Side-chain swaps in a minibinder against a plant protein serine/threonine phosphatase

The surface that the binder covers on this plant protein serine/threonine phosphatase consists mainly of beta strands, bordered by helices and loops.

The target sequence is: MEDFYEARIDGVDGEKVGMFGVYDGHGGVRAAEYVKQHLFSNLIKHPKFITDTKAAIAETYNHTDSEFLKADSSQTRDAGSTASTAIIVGDRLLVANVGDSRAVICKGGQAIAVSRDHKPDQSDERQRIEDAGGFVMWAGTWRVGGVLAVSRAFGDKLLKQYVVADPEIKEEVVDSSLEFLILASDGLWDVVTNEEAVAMVKPIQDPQEAANKLLQEASKRGSSDNITVVIVRFLDGATSGDKSGEEKEKEAANDQTS

The 86-residue starting minibinder is: MKLEITITFPGKILKFTIDFGDDDDLIIIKLRQPLDDDEKPEEIVNNIDKDNDGDKKFDVKMDTTIKKDKDGKEYKEITFTITKIR

Here is the predicted structure of the unmutated complex.
Amino acid sequence: MEDFYEARIDGVDGEKVGMFGVYDGHGGVRAAEYVKQHLFSNLIKHPKFITDTKAAIAETYNHTDSEFLKADSSQTRDAGSTASTAIIVGDRLLVANVGDSRAVICKGGQAIAVSRDHKPDQSDERQRIEDAGGFVMWAGTWRVGGVLAVSRAFGDKLLKQYVVADPEIKEEVVDSSLEFLILASDGLWDVVTNEEAVAMVKPIQDPQEAANKLLQEASKRGSSDNITVVIVRFLDGATSGDKSGEEKEKEAANDQTS
Amino acid sequence: MKLEITITFPGKILKFTIDFGDDDDLIIIKLRQPLDDDEKPEEIVNNIDKDNDGDKKFDVKMDTTIKKDKDGKEYKEITFTITKIR
């Protein structure tokens, strides 16, 4: 199994940070494992992490890729990994993606993709690859150099001119309309649409049952068994028995103490 | 902010909550672990909360309680209480 997940919290300059990732490795586990070990650690040390978070994320992806390529330089077998990461800082959700793992949110009851799958045949990805001197061809699916089915990833040193680790980053506000986020590897998304995934998760109050329904449906549709799913629900102050009561309880407690 | 996280991968489901709180220095993480799982809880937390090199920002307290799921199978609920150092 070459899939990795990550869930991490930290404090940076007085801000509380939550960080979640799904890493789908190819050519072995070395790249995905390296990204899990280093990406978020490098990010929290970036001097601009709080002041320019998008730039910090982009620079950290590229830096971590360069580090991996140096550390892996003696290996004869090439390795790479996708990454789909969600960073929550303050009331901001930032999703950064390279490759064909995917992030989808439920906001105001609607499924919204907050990442784009990086496929070689997308017009801008293909143009970038061809401008760099590469080519995209069909070999069971669209492939960079007839080899790799993603146009962006960590590692892949033999294709690095074409397969970049430069992420696409989307930012959302964490407010009461943001219900949950689904991060998953392509094992889910190959057989389940964004709208279907949201529709399966939204009505199921037990998040373990919701996750199990996604996996059961993907298996039923013939997906491979290597599916990694991270579901993050945003609880806007609900108490233990009521999603809205925890926020009301905090407000009442603050009033009593002031 | 309170988050409820479910992570599903082959052969395992992890469920935990993170309560960041808007106006206090306290973070609470609750993790469910099967009794037959040999993974050390502190290693799970090291993937969730890592100190900065040389600068300790949080104190971490860990408590374990045995609970039963809907099928009557016992599991560990591990509570990490993370307090910001001032």
């Amino acid at each position: 199994m070459e899939d990795f997940y990550e869930a991490r919290i930290d404090g940076v300059d007085g801000e509380k940070v939550g960080m979640f990732g799904v890493y789908d490795g190819h050519g072995g586990v070395r790249a995905a494992e390296y990204v899990k070990q280093h990406l978020f650690s490098n990010l929290i040390k970036h001097p601009k992490f709080i002041t320019d978070t998008k730039a910090a994320i982009a620079e950290t992806y590229n830096h971590t890729d360069s580090e991996f390529l140096k550390a892996d330089s003696s290996q004869t077998r090439d390795a790479g990994s996708t990454a789909s990461t969600a960073i929550i800082v303050g009331d901001r959700l930032l999703v950064a993606n390279v490759g064909d793992s995917r992030a989808v949110i439920c906001k105001g009851g609607q499924a919204i993709a907050v990442s784009r799958d990086h496929k070689p045949d997308q017009s801008d990805e293909r143009q970038r690859i061809e401008d760099a001197g590469g080519f995209v061809m069909w070999a069971g699916t669209w492939r960079v150099g007839g080899v790799l089915a993603v146009s962006r990833a960590f590692g892949d040193k033999l294709l690095k001119q074409y397969v970049v680790a430069d992420p696409e980053i989307k930012e959302e506000v964490v407010d009461s309309s943001l219900e949950f986020l689904i991060l998953a590897s392509d094992g889910l998304w190959d057989v389940v649409t964004n709208e279907e995934a949201v529709a399966m998760v939204k009505p199921i109050q037990d998040p373990q049952e919701a996750a199990n329904k996604l996996l059961q449906e993907a298996s039923k549709r013939g997906s491979s068994d290597n599916i990694t799913v991270v579901i993050v629900r945003f609880l806007d102050g609900a108490t233990s028995g009521d999603k809205s009561g925890e926020e009301k309880e905090k407000e009442a407690a603050n009033d009593q103490t002031s | 902010m309170k988050l409820e996280i479910t992570i599903t991968f082959p052969g395992k489901i992890l469920k935990f909550t993170i309560d960041f709180g808007d106006d206090d220095d306290l973070i609470i993480i609750k993790l469910r672990q099967p009794l037959d799982d040999d993974e050390k809880p502190e290693e799970i937390v090291n993937n969730i909360d890592k100190d900065n090199d040389g600068d300790k920002k949080f104190d971490v307290k860990m408590d374990t309680t045995i609970k039963k799921d809907k099928d009557g199978k016992e599991y560990k609920e591990i509570t990490f209480t993370i307090t910001k150092i001032r």

The binder's first strand forms backbone hydrogen bonds with target Val229, Ile231, Arg233 and Leu235, while its second and third strands cover target Ile9. All structures and outcomes here come from computation, and none from laboratory measurement. Each round applies one or two swaps to the template, the best design so far, and compares the variant with it.

In round 1, p.Phe16Leu/p.Ile18Tyr is predicted to destabilize the complex greatly. In the template's second strand, Phe16 rests on target Ala7, and Ile18 on target Ile9 and Phe20. The variant cannot be placed reliably. Tyrosine may crowd this nonpolar patch, but either swap could be responsible.

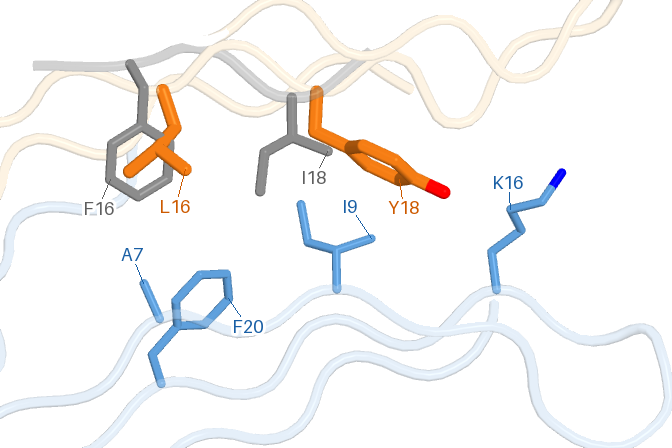
The p.Phe16Leu/p.Ile18Tyr swaps, with old side chains gray, new ones orange, and target Ala7, Ile9, Lys16 and Phe20 blue. In every panel, a dashed line is a polar contact in that particular model; the description keeps to bonds found in a majority of the models.

Round 2, p.Leu26Lys, is predicted to be neutral. Both side chains at this third-strand position only graze target Lys16, which may explain why the added charge is tolerated. The template stays.

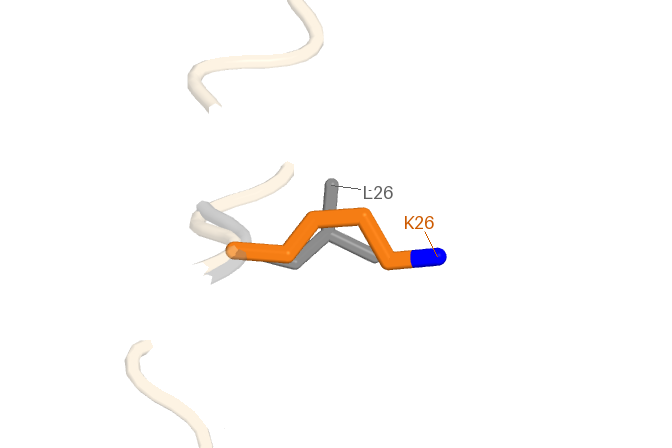
The p.Leu26Lys swap in close-up.

In round 3, p.Phe58Trp is expected to enhance affinity and enters the template. Either ring on the fourth strand lies against target Gly11, and binder Ile48 now also meets target Asp10. Glycine leaves the backbone accessible, and the broader indole plausibly covers it better.

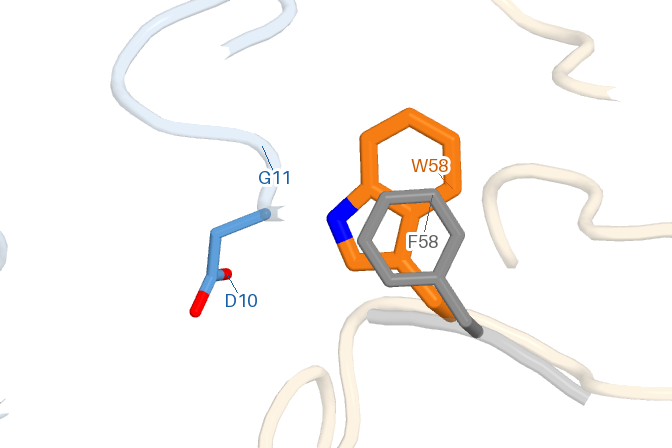
The p.Phe58Trp swap beside target Asp10 and Gly11.

With p.Ile18His in round 4, the modelled interface deteriorates sharply. Binder Ile18 contacts target Ile9, whereas the variant has no dependable binding mode. This single swap suggests that a polar ring is poorly suited to that hydrophobic site.

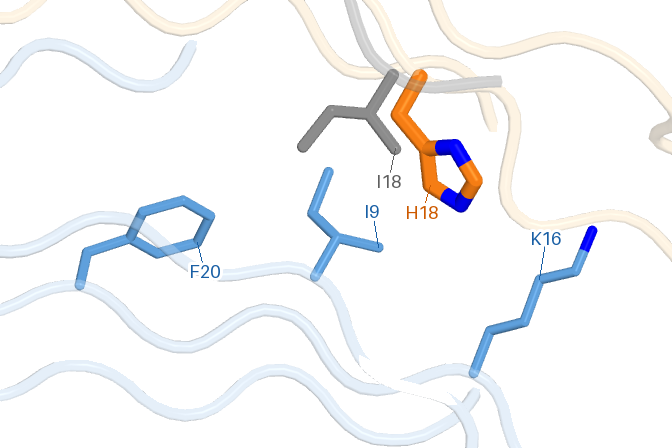
The p.Ile18His swap with target Ile9, Lys16 and Phe20.

Round 5, p.Glu43Leu, is predicted to be strongly deleterious. Glu43, in a binder loop, forms a salt bridge with target Lys36. Leucine cannot pair with that charge, but the variant's placement is too uncertain to establish the cause.

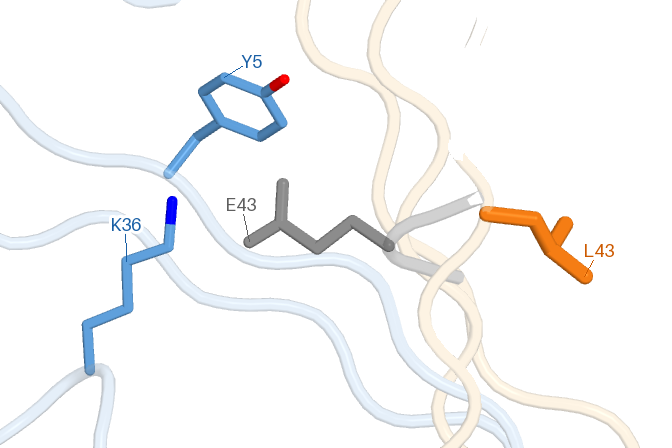
The p.Glu43Leu variant laid onto the template's pose, with target Tyr5 and Lys36.

In round 6, p.Ile7Ala/p.Leu26Pro is predicted to bind worse. On the first strand, alanine keeps isoleucine's contact with target Tyr5 but no longer reaches target Val230. Proline, which restricts the backbone and lacks an amide hydrogen, loses leucine's backbone hydrogen bond to target Lys16. The binder shifts, and both swaps may contribute.

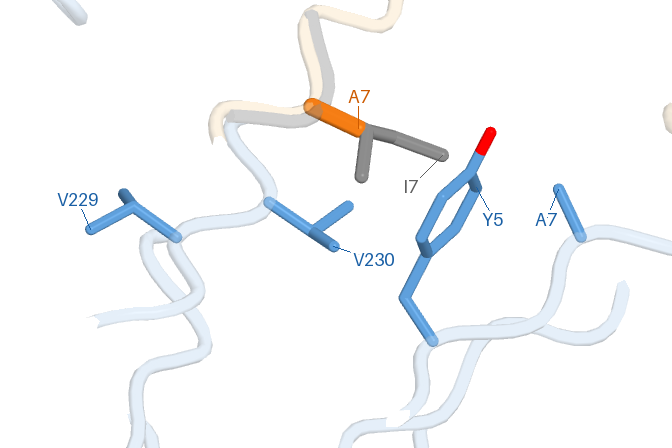
The p.Ile7Ala swap with target Tyr5, Ala7, Val229 and Val230.

Round 7 brings p.Ile27Tyr, which is expected to reduce affinity markedly. Third-strand Ile27 touches target Ile9 and Lys16, while tyrosine retains only Ile9. The binder moves and its Phe20 leaves target Val17, suggesting that the ring is too bulky for the original arrangement.

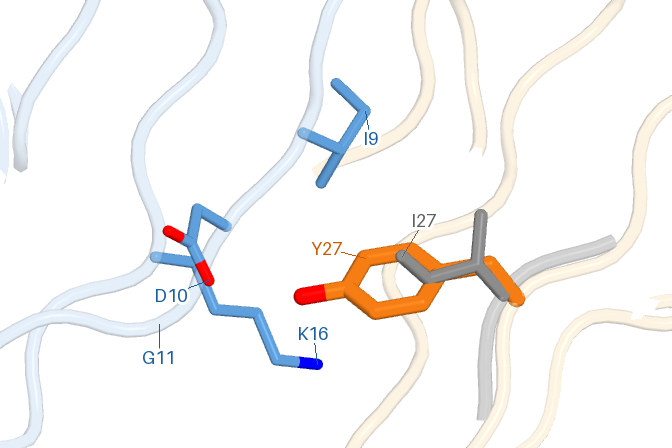
The p.Ile27Tyr swap, with the template laid onto the new pose, near target Ile9, Asp10, Gly11 and Lys16.

In round 8, p.Glu4Phe/p.Glu43Leu is predicted to destabilize the complex severely. First-strand Glu4 lies against target Pro207 and Leu235 and pairs with target Arg233, as binder Glu43 does with target Lys36. Without these glutamates, no reliable complex emerges. Since p.Glu43Leu is damaging alone, little can be inferred about the phenylalanine.

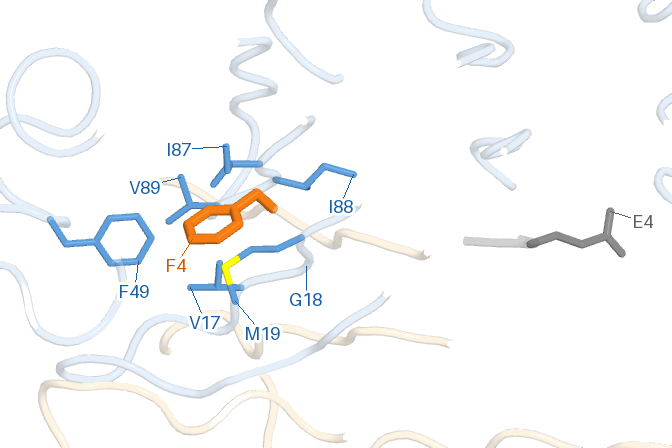
The p.Glu4Phe swap, with the variant laid onto the template's pose, near target Val17, Met19, Phe49 and Ile88.

The round 9 variant, p.Ile5Leu/p.Asn47Gln, is predicted to bind far worse. First-strand Ile5 nestles against target Phe20 and Val232, and loop residue Asn47 against target Arg8. The variant's contacts are uncertain. Both swaps preserve chemical character, so shape may matter at either site.

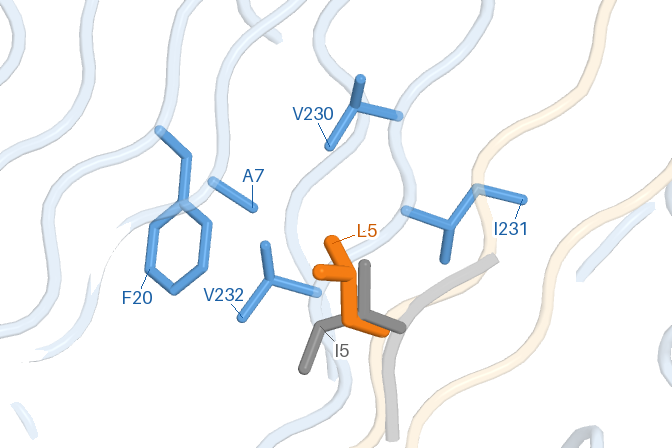
The p.Ile5Leu swap with target Ala7, Phe20, Val230, Ile231 and Val232.

In round 10, p.Ile18Ala/p.Leu26Lys is predicted to stabilize the complex, and both swaps are carried forward. Binder Ala18 still touches target Ile9, and Lys26 preserves the backbone hydrogen bond to target Lys16. Binder Pro10 gains contact with target Asn226, while the salt bridge from binder Glu43 disappears and so seems dispensable. A preference for a small nonpolar residue at position 18 would fit rounds 1 and 4, although alanine is not tested alone.

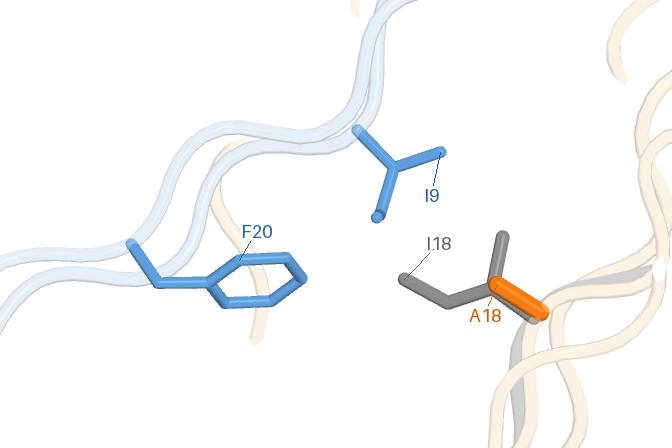
The p.Ile18Ala swap beside target Ile9 and Phe20.

Round 11, p.Glu4Gln/p.Phe9Met, leaves predicted affinity essentially unchanged, and the template stays. Glutamine keeps glutamate's packing and backbone pairing but loses the salt bridge to target Arg233. Further along the strand, methionine retains phenylalanine's contacts with target Tyr5 and Thr228 and adds Asp3. The swaps may be individually harmless or may offset each other.

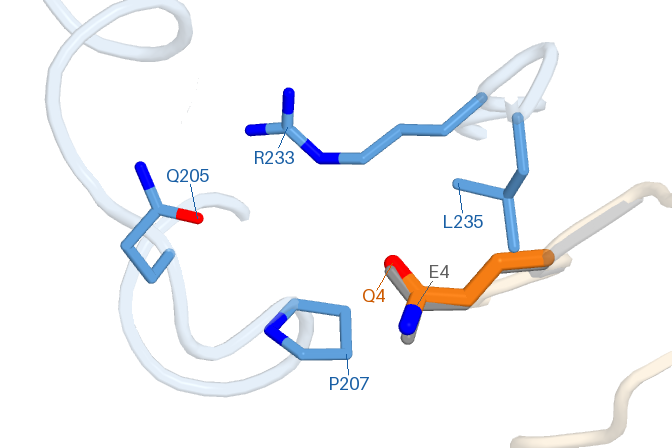
The p.Glu4Gln swap with target Gln205, Pro207, Arg233 and Leu235.

In round 12, p.Ile13His is predicted to be neutral and is not retained. Both second-strand side chains contact target Gln208, and histidine adds a hydrogen bond to target Asn212. That bond may merely repay the cost of removing water from the polar groups.

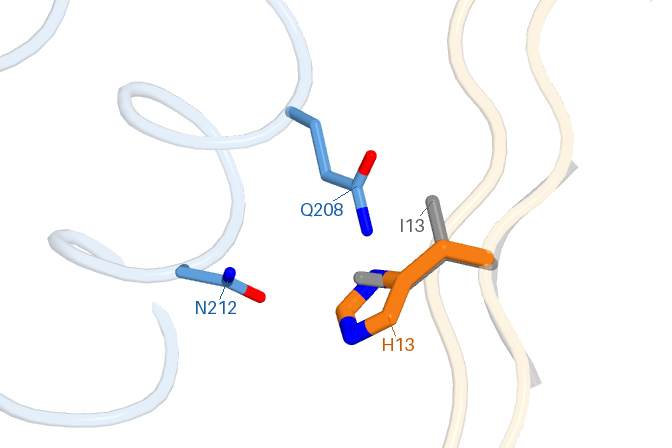
The p.Ile13His swap beside target Gln208 and Asn212.

With p.Phe9Pro/p.Phe20Leu in round 13, the modelled interface deteriorates greatly. Proline keeps target Tyr5 but loses Thr228, and may distort the first strand. Binder Phe20, in a loop, spans target Ile9, Lys16 and Val17 and makes a backbone hydrogen bond to that lysine. Leucine keeps only the packing against Lys16. Either loss could matter.

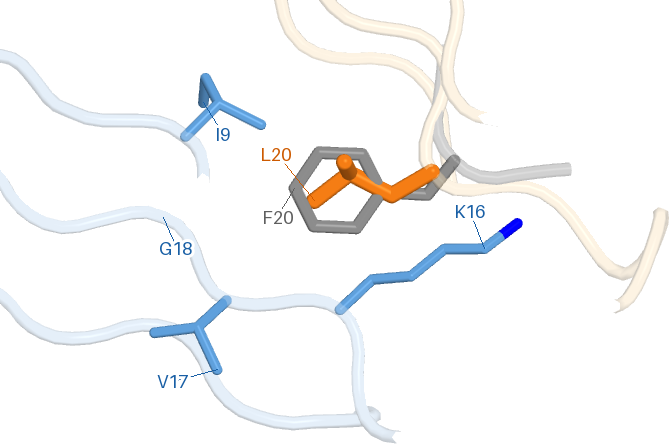
The p.Phe20Leu swap with target Ile9, Lys16, Val17 and Gly18.

Round 14, p.Leu3Lys/p.Phe20Pro, is predicted to be highly deleterious. First-strand Leu3 occupies a hydrophobic patch that includes target Phe20, Val232 and Phe234, where a charge would probably be costly to bury. Proline meanwhile removes the ring covering target Ile9 and Val17. The variant has no trustworthy placement, and the two effects cannot be separated.

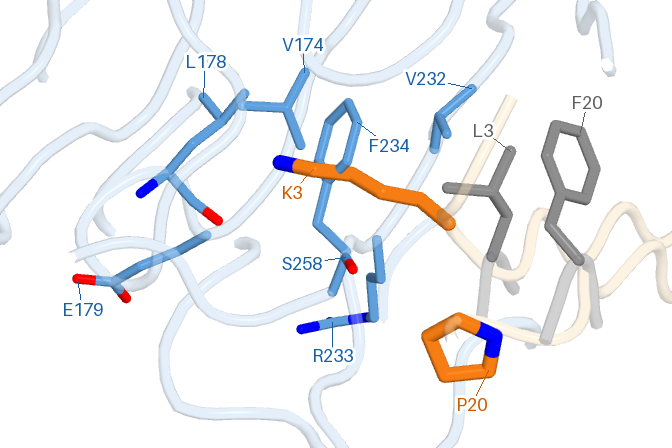
The p.Leu3Lys/p.Phe20Pro variant laid onto the template's pose, with target Val174, Leu178, Val232 and Phe234.

In round 15, p.Pro10Gly/p.Gly54Lys is predicted to be beneficial and becomes the template. Both sites are in loops. Glycine only brushes target Asn226, against which proline rested, and position 54 has no persistent target contact before or after. However, binder Thr8 gains a hydrogen bond to the backbone of target Ile227, and binder Ile13 reaches target Asn212. A more flexible turn may let the flanking strands settle, though neither swap is isolated.

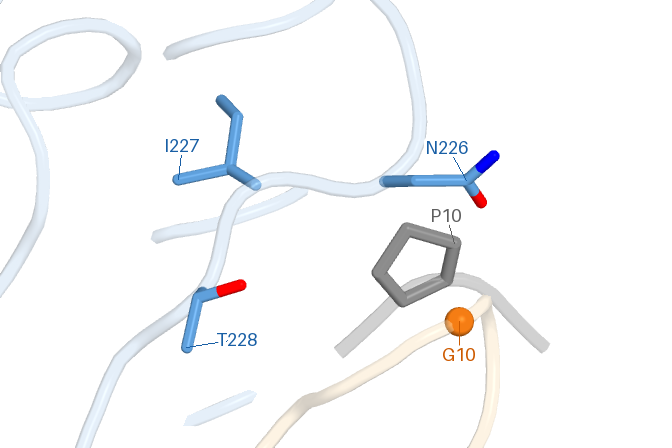
The p.Pro10Gly swap with target Asn226, Ile227 and Thr228.

Round 16, p.Glu4Phe/p.Asn47Asp, is expected to reduce affinity. Phenylalanine keeps the backbone pairing and the contact with target Pro207, but gives up the salt bridge and the packing against target Arg233 and Leu235. Binder residue 47 scarcely reaches target Arg8 in either form, and binder Lys26 loses its hydrogen bond to target Lys16. The contacts implicate position 4 without proving it responsible.

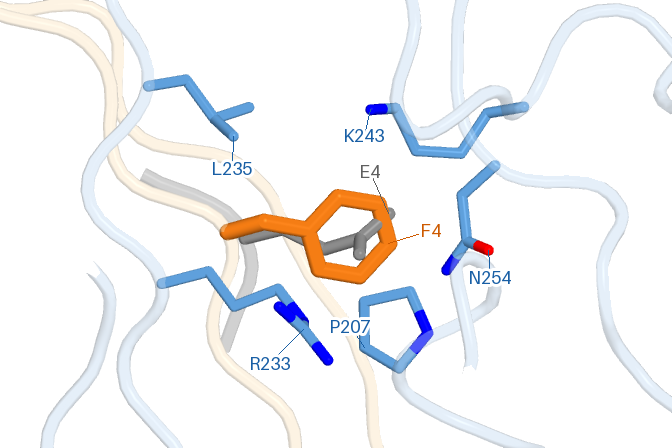
The p.Glu4Phe swap with target Pro207, Arg233 and Leu235.

In round 17, p.Phe20Ala/p.Lys54His is predicted to bind worse. Alanine still touches target Lys16 but loses the hydrogen bond to it and the contacts with target Ile9 and Val17. Histidine gains a contact with target Ile44, while binder Thr8 and Trp58 lose hydrogen bonds to target Ile227 and Asp13, respectively. As in round 13, the missing ring is a plausible cause.

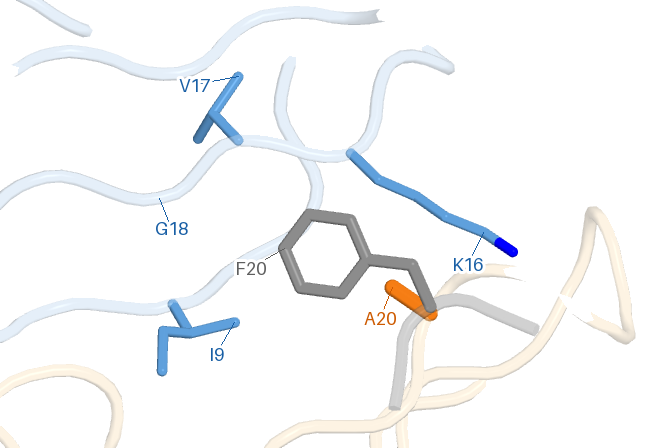
The p.Phe20Ala swap with target Ile9, Lys16, Val17 and Gly18.

The best design overall is the round 15 template, carrying p.Pro10Gly/p.Ile18Ala/p.Leu26Lys/p.Gly54Lys/p.Phe58Trp. Its interface is modelled with confidence, and it is predicted to bind far better than the starting design.

Its sequence is: MKLEITITFGGKILKFTADFGDDDDKIIIKLRQPLDDDEKPEEIVNNIDKDNDKDKKWDVKMDTTIKKDKDGKEYKEITFTITKIR

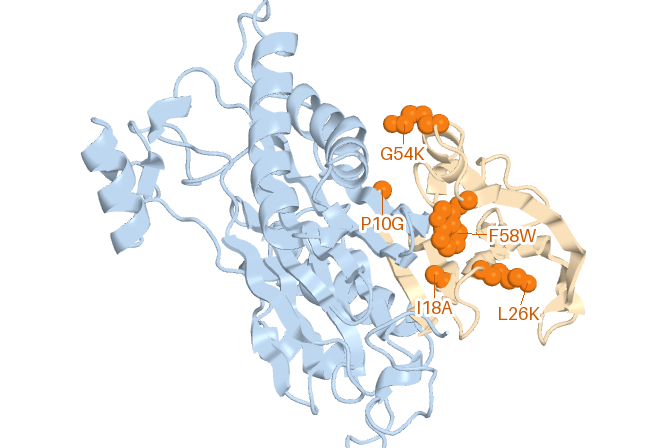
The whole final complex, with the target pale blue, the binder pale orange and side chains that differ from the start as orange spheres.

For this target, the predictions favor a first strand that pairs with the backbone from target Val229 to Leu235. It presents hydrophobic Leu3, Ile5 and Ile7 to the face bearing target Tyr5, Phe20, Val230 and Val232, and has glutamate, or perhaps glutamine, beside target Arg233. Around target Ile9, they favor a small nonpolar residue at binder position 18, phenylalanine at 20 and isoleucine at 27, with tryptophan at 58 over target Gly11. Binder Gly10 and Lys54 are favored as a pair.

The predictions argue against histidine at binder position 18, tyrosine at 27 and leucine at 43. Less certainly, because the swaps come in pairs, they also disfavor a charge at 3, an aromatic ring at 4, a smaller side chain at 7 or 20, and proline within the contacting strands.